# Mutating a minibinder against a bacterial VapC toxin

This site on a VapC family toxin, from a bacterial type II toxin-antitoxin system, poses a problem of mixed chemistry. Leucines and tryptophans lie among lysines, glutamates and histidines, so a binder must cover nonpolar surface while leaving polar groups either a partner or access to water.

Target sequence: MNVLLDTHVLLWTLADSRKLSPAAVRVYQNPGNVIYVSAASFWEIGIKISLGKLSLHTANWTGELGKELELNGIRWLPIELAHCALVATLPFHHRDPFDRLLVAQALHEGMALMTADAALAAYEIKVVW

The starting design, a 72-residue minibinder with three helices: QEELTEEERERRRRLENEEIADLLALFAIIVIREAKEEGENLSVDELFDMYHVEEYDEEVIEIFREVVEANQ

This is the structural model for those sequences.
């Protein structure tokens, strides 16, 4: 199964696995599953830094996170034009633009979305939690 | 000119604070691991100084400390 992590789940997977549900842990640890993170999650982080809401000790934060992805076997999912087109047609069950893009990517790619946000279950995607 | 309820504004603030705290904590954990590989141990106080954690909302401070302490 191909699984896309939302931003919070990515951070918990890398830093605080105690916050993952038992089902999320089981899916993450199954070698038959392929785990992805979206470029949208990195864009969200970059925006927070740009707005001064987050300050990090290094300018090379993308390099450090990229290394963590490699160490954990997490694959990169870029944003494609088709994802942008699909997000434009989503109903407004959820208003966060980053989450809406993740939903569009999961729909287009046929991926499950790993998220603790129950509101995203309103979309026609497979939600893992 | 959309007006949010006070409850919805508080909810959004808490979610954002959690994400900020988790990001700070993740980078602190990376630094802790790299320091240990070089034979050094960083204290929680040193990590607070490195990331200026005391300048954030109390919710961020509490989450950061909890995650960092769990990973030392």
């Amino acid at each position: 199964m191909n699984v896309l992590l939302d931003t919070h789940v990515l951070l918990w997977t890398l830093a605080d696995s105690r916050k993952l549900s038992p089902a999320a842990v089981r899916v993450y640890q199954n070698p038959g599953n392929v785990i992805y993170v979206s470029a949208a999650s990195f864009w969200e982080i970059g925006i927070k830094i740009s707005l001064g809401k987050l300050s990090l000790h290094t300018a090379n934060w993308t390099g450090e996170l990229g290394k963590e992805l490699e160490l954990n076997g997490i694959r990169w999912l870029p944003i494609e034009l088709a994802h942008c087109a699909l997000v434009a047609t989503l109903p407004f069950h959820h208003r966060d633009p980053f989450d809406r893009l993740l939903v569009a990517q999961a729909l287009h790619e046929g991926m499950a979305l790993m998220t603790a946000d129950a509101a995203l279950a309103a979309y026609e995607i497979k939600v893992v939690w | 000119q959309e007006e949010l309820t006070e409850e919805e504004r508080e909810r959004r603030r808490r979610l954002e604070n959690e994400e900020i705290a988790d990001l700070l904590a993740l980078f602190a954990i990376i630094v802790i691991r790299e320091a240990k590989e070089e034979g050094e141990n960083l204290s929680v106080d040193e990590l607070f100084d490195m990331y200026h954690v005391e300048e954030y909302d109390e919710e961020v401070i509490e989450i950061f400390r909890e995650v960092v302490e769990a990973n030392q």

All structures and effects on binding here are computational predictions rather than measurements. Each candidate carries mutations to the parent sequence, meaning the best binder design so far.

1. The first candidate changes Leu26 to Glu, Ile29 to Pro and Glu34 to Arg, all in helix 1. Leu26 rests against target Leu14, Ala15 and Leu65, Ile29 meets target Ala15, and Glu34 grazes target Lys67. In the prediction, the set seems to hurt binding severely. No reliable bound pose emerges, plausibly because a charge enters a nonpolar patch while proline disrupts the helix.

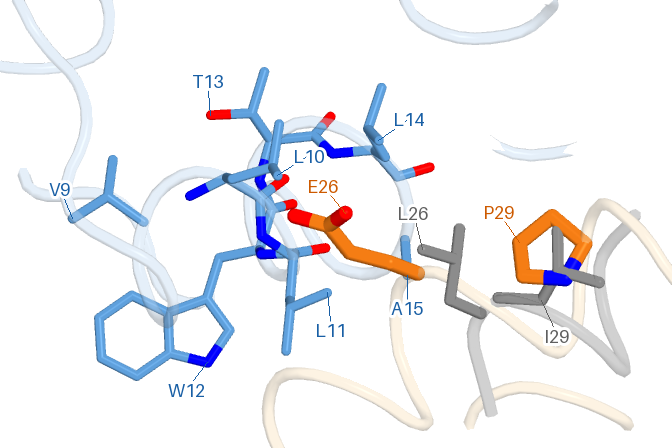
Leu26 to Glu and Ile29 to Pro are laid onto the parent pose near target Leu14 and Ala15, with old side chains gray, new ones orange and target residues blue. Throughout, dashed lines are the polar contacts of just the one model drawn; the text goes by what most predictions agree on, which may be fewer bonds.

2. Glu19 to Leu replaces a helix 1 residue that touches target His8 and forms a salt bridge with target Lys48, close to the like charge of target Glu44. The binder bearing it is predicted to underperform the parent sequence. Its placement is uncertain, and losing the bridge may cost more here than relieving the repulsion saves.

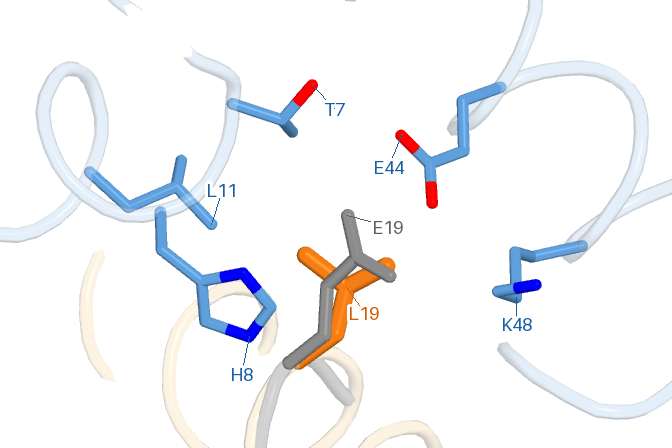
Glu19 to Leu is shown with target His8, Glu44 and Lys48.

3. This candidate combines Leu15 to Met, Ile20 to Leu and Tyr56 to Lys. Leu15 brushes target His8, Ile20 leans on target Lys53, and Tyr56, in a loop, hydrogen-bonds to the backbone of target Ser55. The modelled variant engages the target less strongly than the parent sequence does. It has no dependable pose, and removal of the tyrosine hydroxyl is one possible cause.

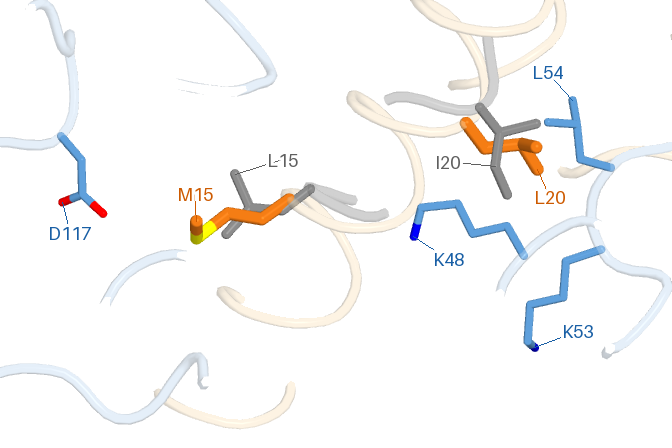
Ile20 to Leu and Leu15 to Met appear with target Lys48, Lys53 and Leu54.

4. Leu23 to Val shortens a helix 1 side chain seated among target Leu11, Ile45 and Leu54. Given this mutation, the candidate is expected to surpass the parent sequence in binding. Valine keeps those partners and adds target Leu56, suggesting that the smaller group lets the helix fit better, although binder Glu16 loses its salt bridge to target Lys48. Val23 is carried forward.

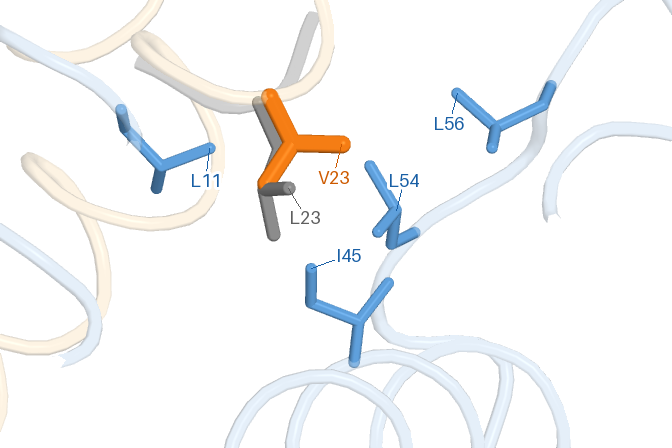
Leu23 to Val is shown among target Leu11, Ile45, Leu54 and Leu56.

5. Glu19 to His, Met50 to Thr and Ile63 to Asp alter one position in each helix. Glu19 pairs with target Lys48, Met50 lies against target His57, and Ile63 skims target Lys19. Per the model, the combination probably lowers affinity. His19 offers the lysine a hydrogen bond in place of the salt bridge, Thr50 hardly reaches target His57, and Asp63 has no steady partner. Any of these could contribute.

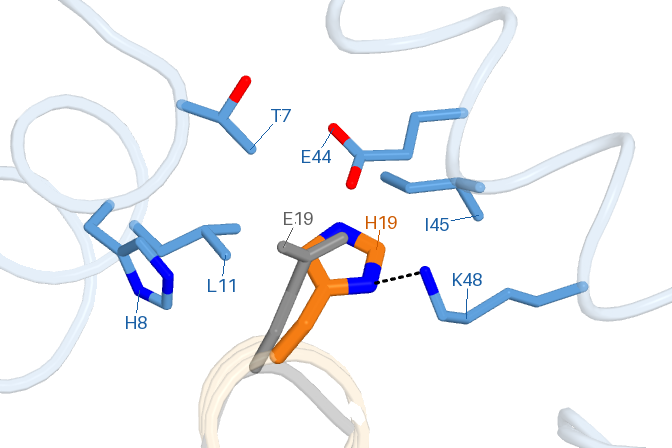
Glu19 to His appears beside target Glu44, Ile45 and Lys48.

6. Asp22 to Gly accompanies Tyr51 to Phe. In helix 1, Asp22 touches target Leu11, hydrogen-bonds to target Trp12 and pairs with target Lys19; in helix 2, Tyr51 meets target His57. This candidate falls far below the parent sequence in predicted binding. It cannot be placed reliably, perhaps because glycine removes side-chain contacts and loosens the helix.

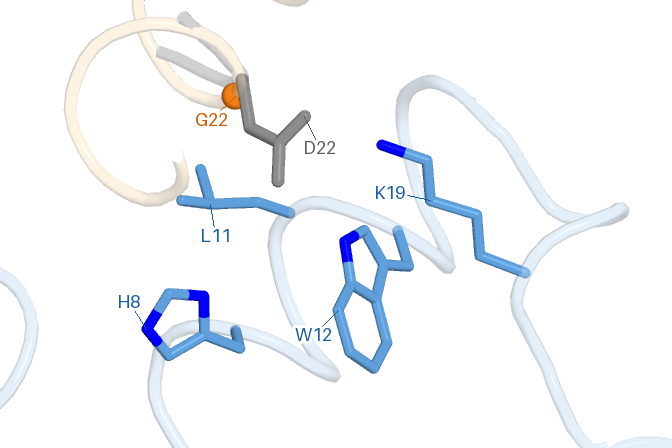
Asp22 to Gly is laid onto the parent pose near target Leu11, Trp12 and Lys19.

7. Next come Glu19 to Gln, Phe27 to Tyr and Glu66 to Gln. Glu19 bridges to target Lys48, Phe27 of helix 1 nestles against target Leu56, Trp61, Glu64 and Leu65, and Glu66 of helix 3 grazes target Arg18. Together they seem to weaken computed binding greatly. No convincing complex results; a buried hydroxyl and a lost salt bridge are both possible explanations.

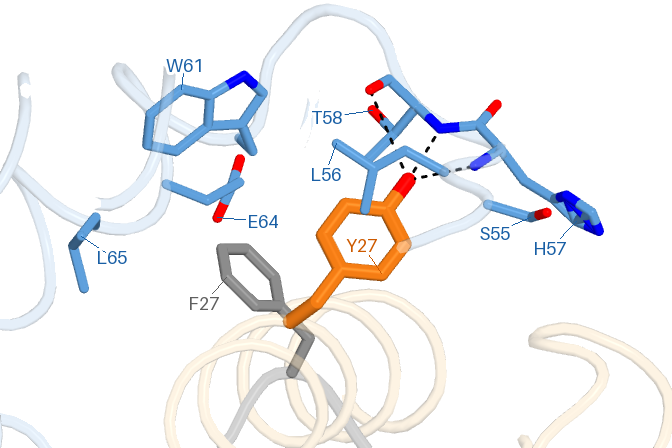
Phe27 to Tyr is shown with target Leu56, Trp61, Glu64 and Leu65.

8. Asp22 to Leu is paired with Met50 to Lys. Asp22 has polar bonds to target Trp12 and Lys19, while Met50 contacts target His57. The binder bearing both is predicted to outperform the parent sequence. Leu22 lies against target Leu11 and Trp12, binder Glu18 and the Leu15 backbone gain hydrogen bonds to target His8, and Lys50 scarcely reaches the target. Covering the tryptophan may repay the lost polar bonds, though neither mutation is tested alone. Both are carried forward.

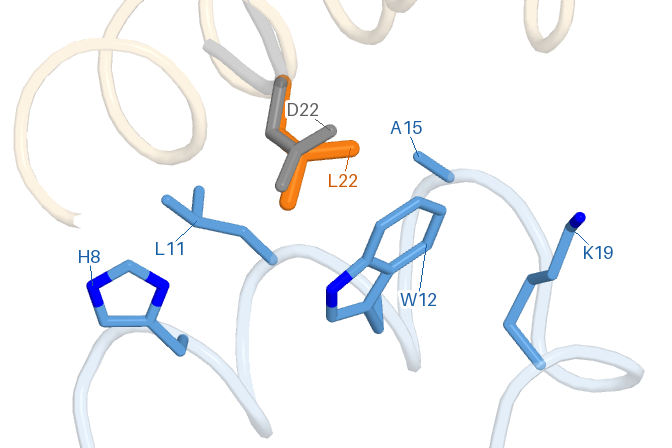
Asp22 to Leu appears with target Leu11, Trp12 and Lys19.

9. Ser43 to Thr adds a methyl group to a loop residue with no steady target contact. The modelled variant engages the target about as strongly as the parent sequence does. Threonine also lacks a partner, which probably explains the result, and Ser43 stays.

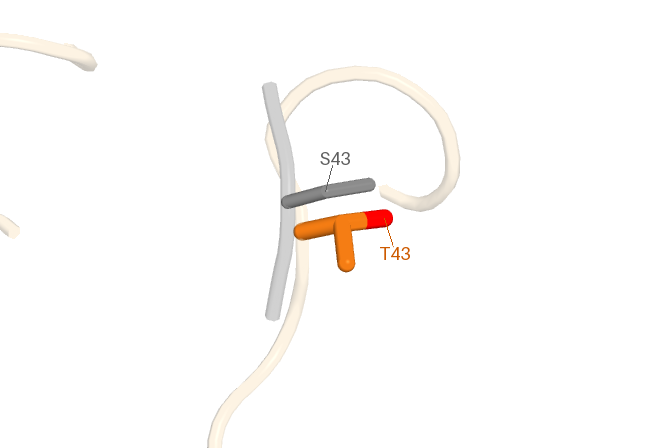
Ser43 to Thr is shown with no target residue close enough to draw.

10. Glu19 to Leu returns, now alongside Val23, Leu22 and Lys50. Here Glu19 hydrogen-bonds to target His8, touches target Leu11 and bridges to target Lys48. Given this mutation, the candidate is expected to fall far short of the parent sequence in binding. No trustworthy pose is found, possibly because leucine can make neither polar bond and nothing in this sequence compensates.

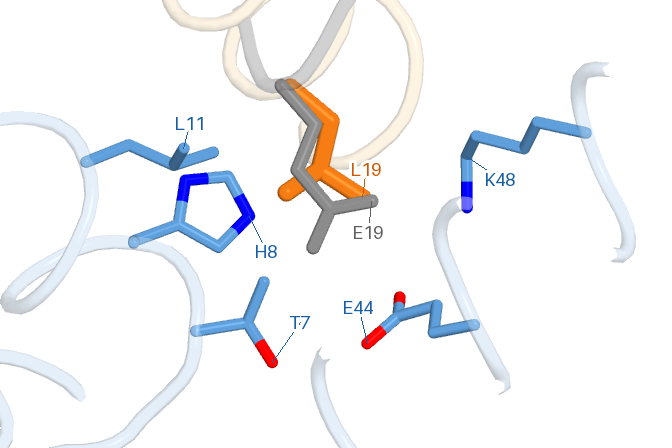
Glu19 to Leu is laid onto the parent pose near target His8, Leu11 and Lys48.

11. This candidate carries Leu22 to Val, Ile29 to Tyr and Asn71 to Ile. Leu22 covers target Leu11 and Trp12, Ile29 touches target Ala15, and Asn71 of helix 3 hydrogen-bonds to that alanine's backbone. Per the model, affinity probably drops sharply. The pose is unresolved, so crowding by tyrosine and loss of the hydrogen bond remain conjectures.

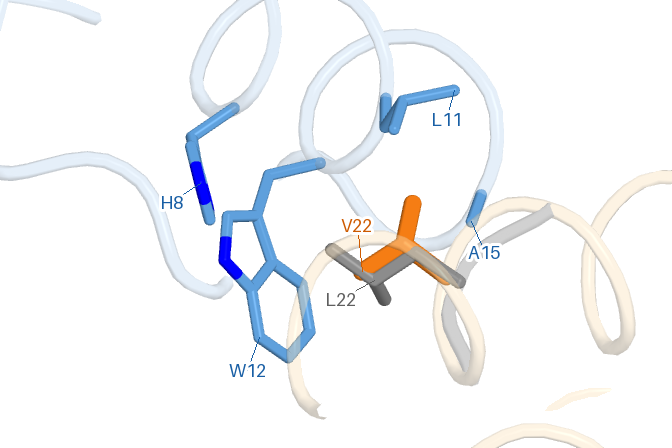
Leu22 to Val is laid onto the parent pose beside target Leu11 and Trp12.

12. Glu8 to Ala, Leu22 to Met and Leu26 to Ala all fall in helix 1. Glu8 brushes target Arg95, Leu22 meets target Leu11 and Trp12, and Leu26 meets target Leu14 and Leu65. The resulting binder underperforms the parent sequence in predicted binding. Met22 retains both partners, but Ala26 makes only glancing contact, and the hydrogen bonds from binder Leu15 and Glu18 to target His8 disappear. Lost bulk at position 26 is a plausible contributor.

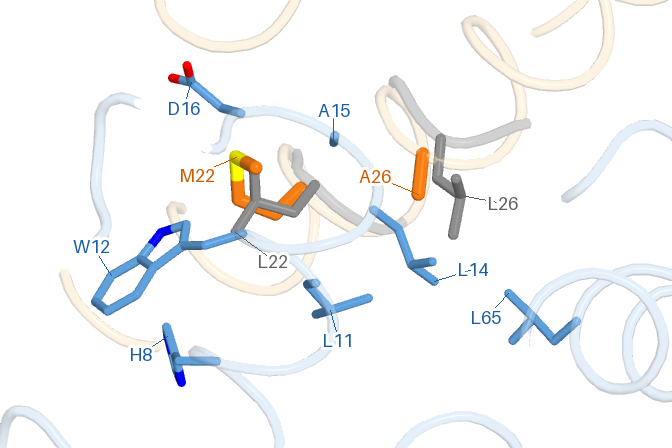
Leu22 to Met and Leu26 to Ala appear with target Leu11, Trp12, Leu14 and Leu65.

13. Glu19 to Lys comes with Tyr51 to Arg. Glu19 bonds to target His8 and Lys48, and Tyr51 now rests on target Leu56. The pair seems to damage computed binding badly. The model settles on no clear pose, and repulsion between the new lysine and target Lys48 may be part of the reason.

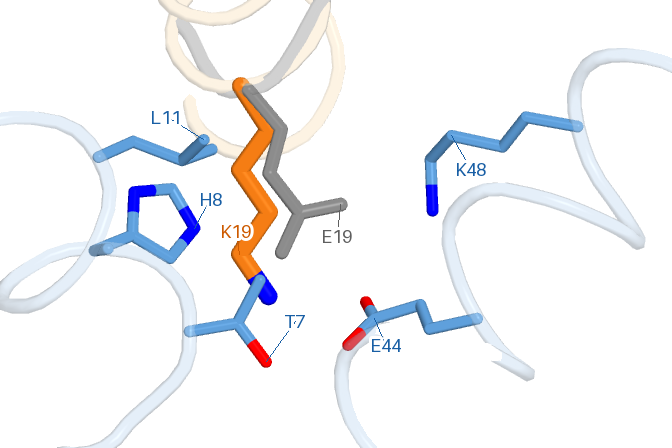
Glu19 to Lys is laid onto the parent pose near target His8, Glu44 and Lys48.

14. Leu15 to Gly, Ile20 to Val and Leu22 to Lys are made together. The old residues contact, respectively, target His8, target Lys53, and target Leu11 and Trp12. The binder bearing these mutations is predicted to perform far worse than the parent sequence. Its position is ill defined; glycine may destabilize helix 1, and lysine brings charge to a largely nonpolar patch near target Lys19.

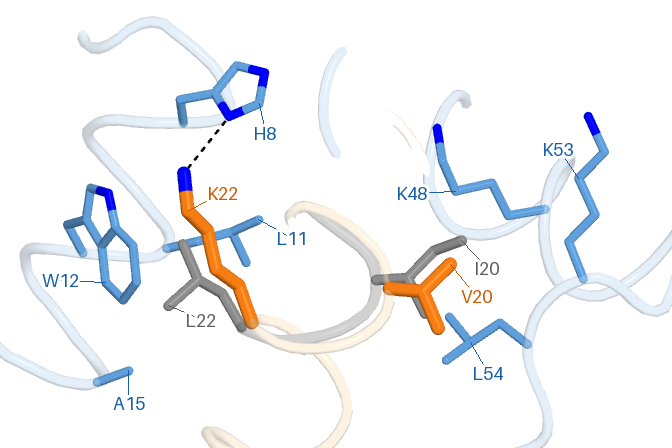
Leu22 to Lys and Ile20 to Val are shown with target Leu11, Trp12 and Lys53.

15. This candidate joins Leu15 to Asp, Glu19 to Leu and Glu54 to Gln. Leu15 contacts target His8, Glu19 bonds to target His8 and Lys48 near target Glu44, and Glu54, in a loop, has no steady partner. The modelled variant engages the target more strongly than the parent sequence does. Asp15 keeps the backbone hydrogen bond to target His8, Leu19 rests against target Glu44, and binder Glu16 regains its bridge to target Lys48. Because Leu19 alone is unfavorable in this same parent, its companions evidently matter. Asp15 may restore negative charge one helical turn away while leucine relieves the repulsion. All three are carried forward.

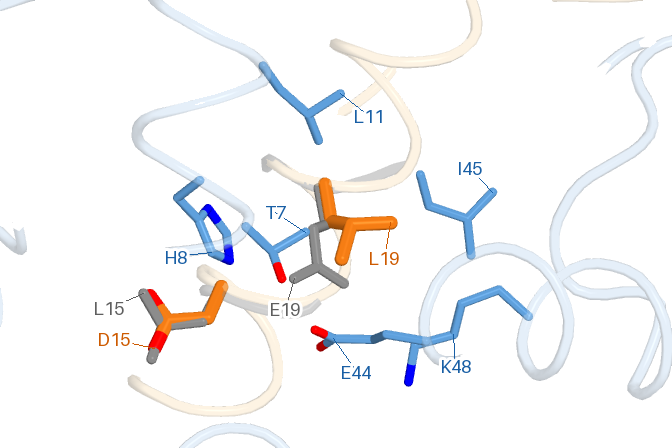
Glu19 to Leu and Leu15 to Asp appear with target His8, Glu44 and Lys48.

16. Leu22 to Val is combined with Lys50 to Pro. Leu22 covers target Leu11 and Trp12, whereas Lys50 only grazes target His57. Given these mutations, binding is expected to fall short of that of the parent sequence. Val22 keeps both partners and Pro50 has none, so the contacts explain little. Proline may distort helix 2, or valine may cover less surface.

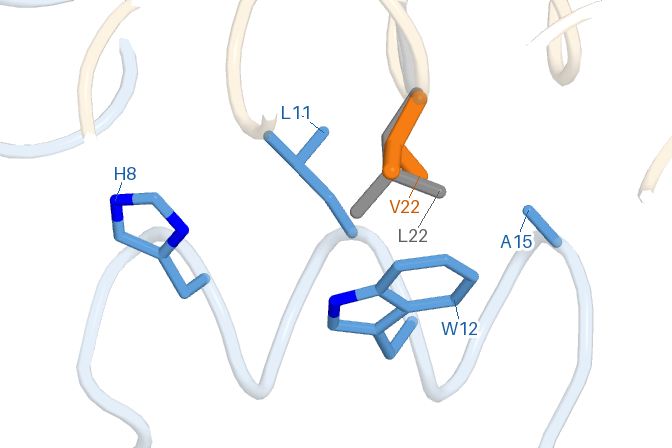
Leu22 to Val is shown beside target Leu11 and Trp12.

17. Glu16 to Met, Ile20 to Tyr and Ala70 to Leu are introduced together. Glu16 of helix 1 bridges to target Lys48 and Lys53, Ile20 leans on the latter, and Ala70 of helix 3 skims target Arg18. Per the model, the set probably lowers affinity greatly. No reliable pose remains; methionine cannot form those salt bridges, and tyrosine may crowd the site.

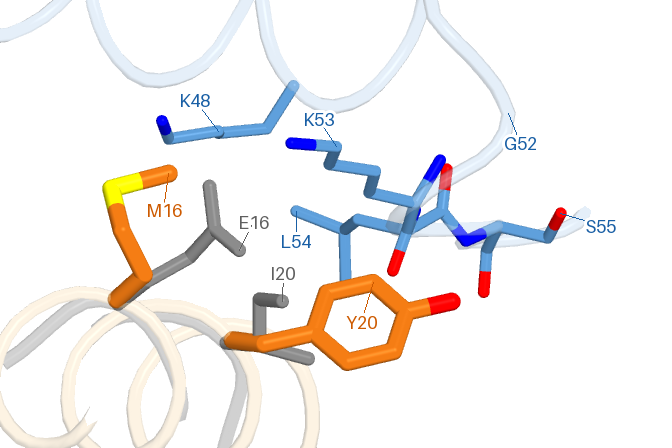
Glu16 to Met and Ile20 to Tyr appear with target Lys48, Lys53 and Leu54.

The best design is candidate 15, predicted to bind far better than the start. It carries Leu15 to Asp, Glu19 to Leu, Asp22 to Leu, Leu23 to Val, Met50 to Lys and Glu54 to Gln.

Final sequence: QEELTEEERERRRRDENELIALVLALFAIIVIREAKEEGENLSVDELFDKYHVQEYDEEVIEIFREVVEANQ

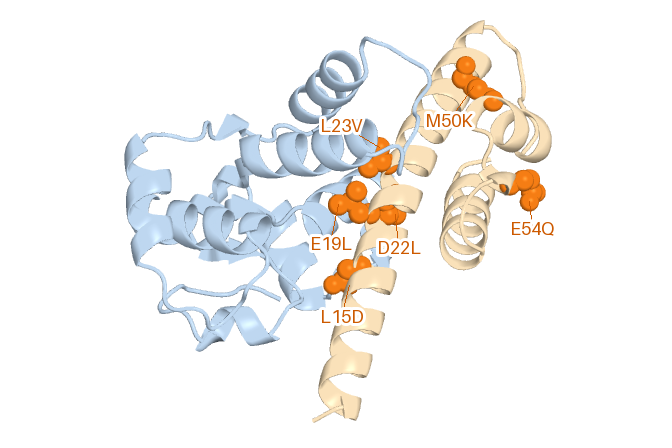
The final complex shows the target in pale blue and the binder in pale orange, with side chains that differ from the start as orange spheres.

The predictions favor a binder whose first helix presents a continuous nonpolar face. Leu22 covers target Leu11 and Trp12, compact Val23 fits among target Leu11, Ile45, Leu54 and Leu56, and the larger Leu26 and Phe27 together reach target Leu14, Trp61 and Leu65. Of these choices, only valine at position 23 is supported by an isolated mutation.

Around that face, the predictions favor complementary polar groups. Binder Glu16 pairs with target Lys48 and Lys53, binder Arg33 with target Glu68, and binder Glu66 with target Lys19. Binder Glu18 hydrogen-bonds to target His8 and Trp12, and binder Tyr56 to the backbone of target Ser55.

Mutations tested in groups suggest avoiding proline or glycine within the helices, lysine at position 22, and charge or lost bulk at position 26. Removing the acid at position 19 is also disfavored, except when leucine arrives with Asp15 and Gln54, so that position is best designed together with the charges around it.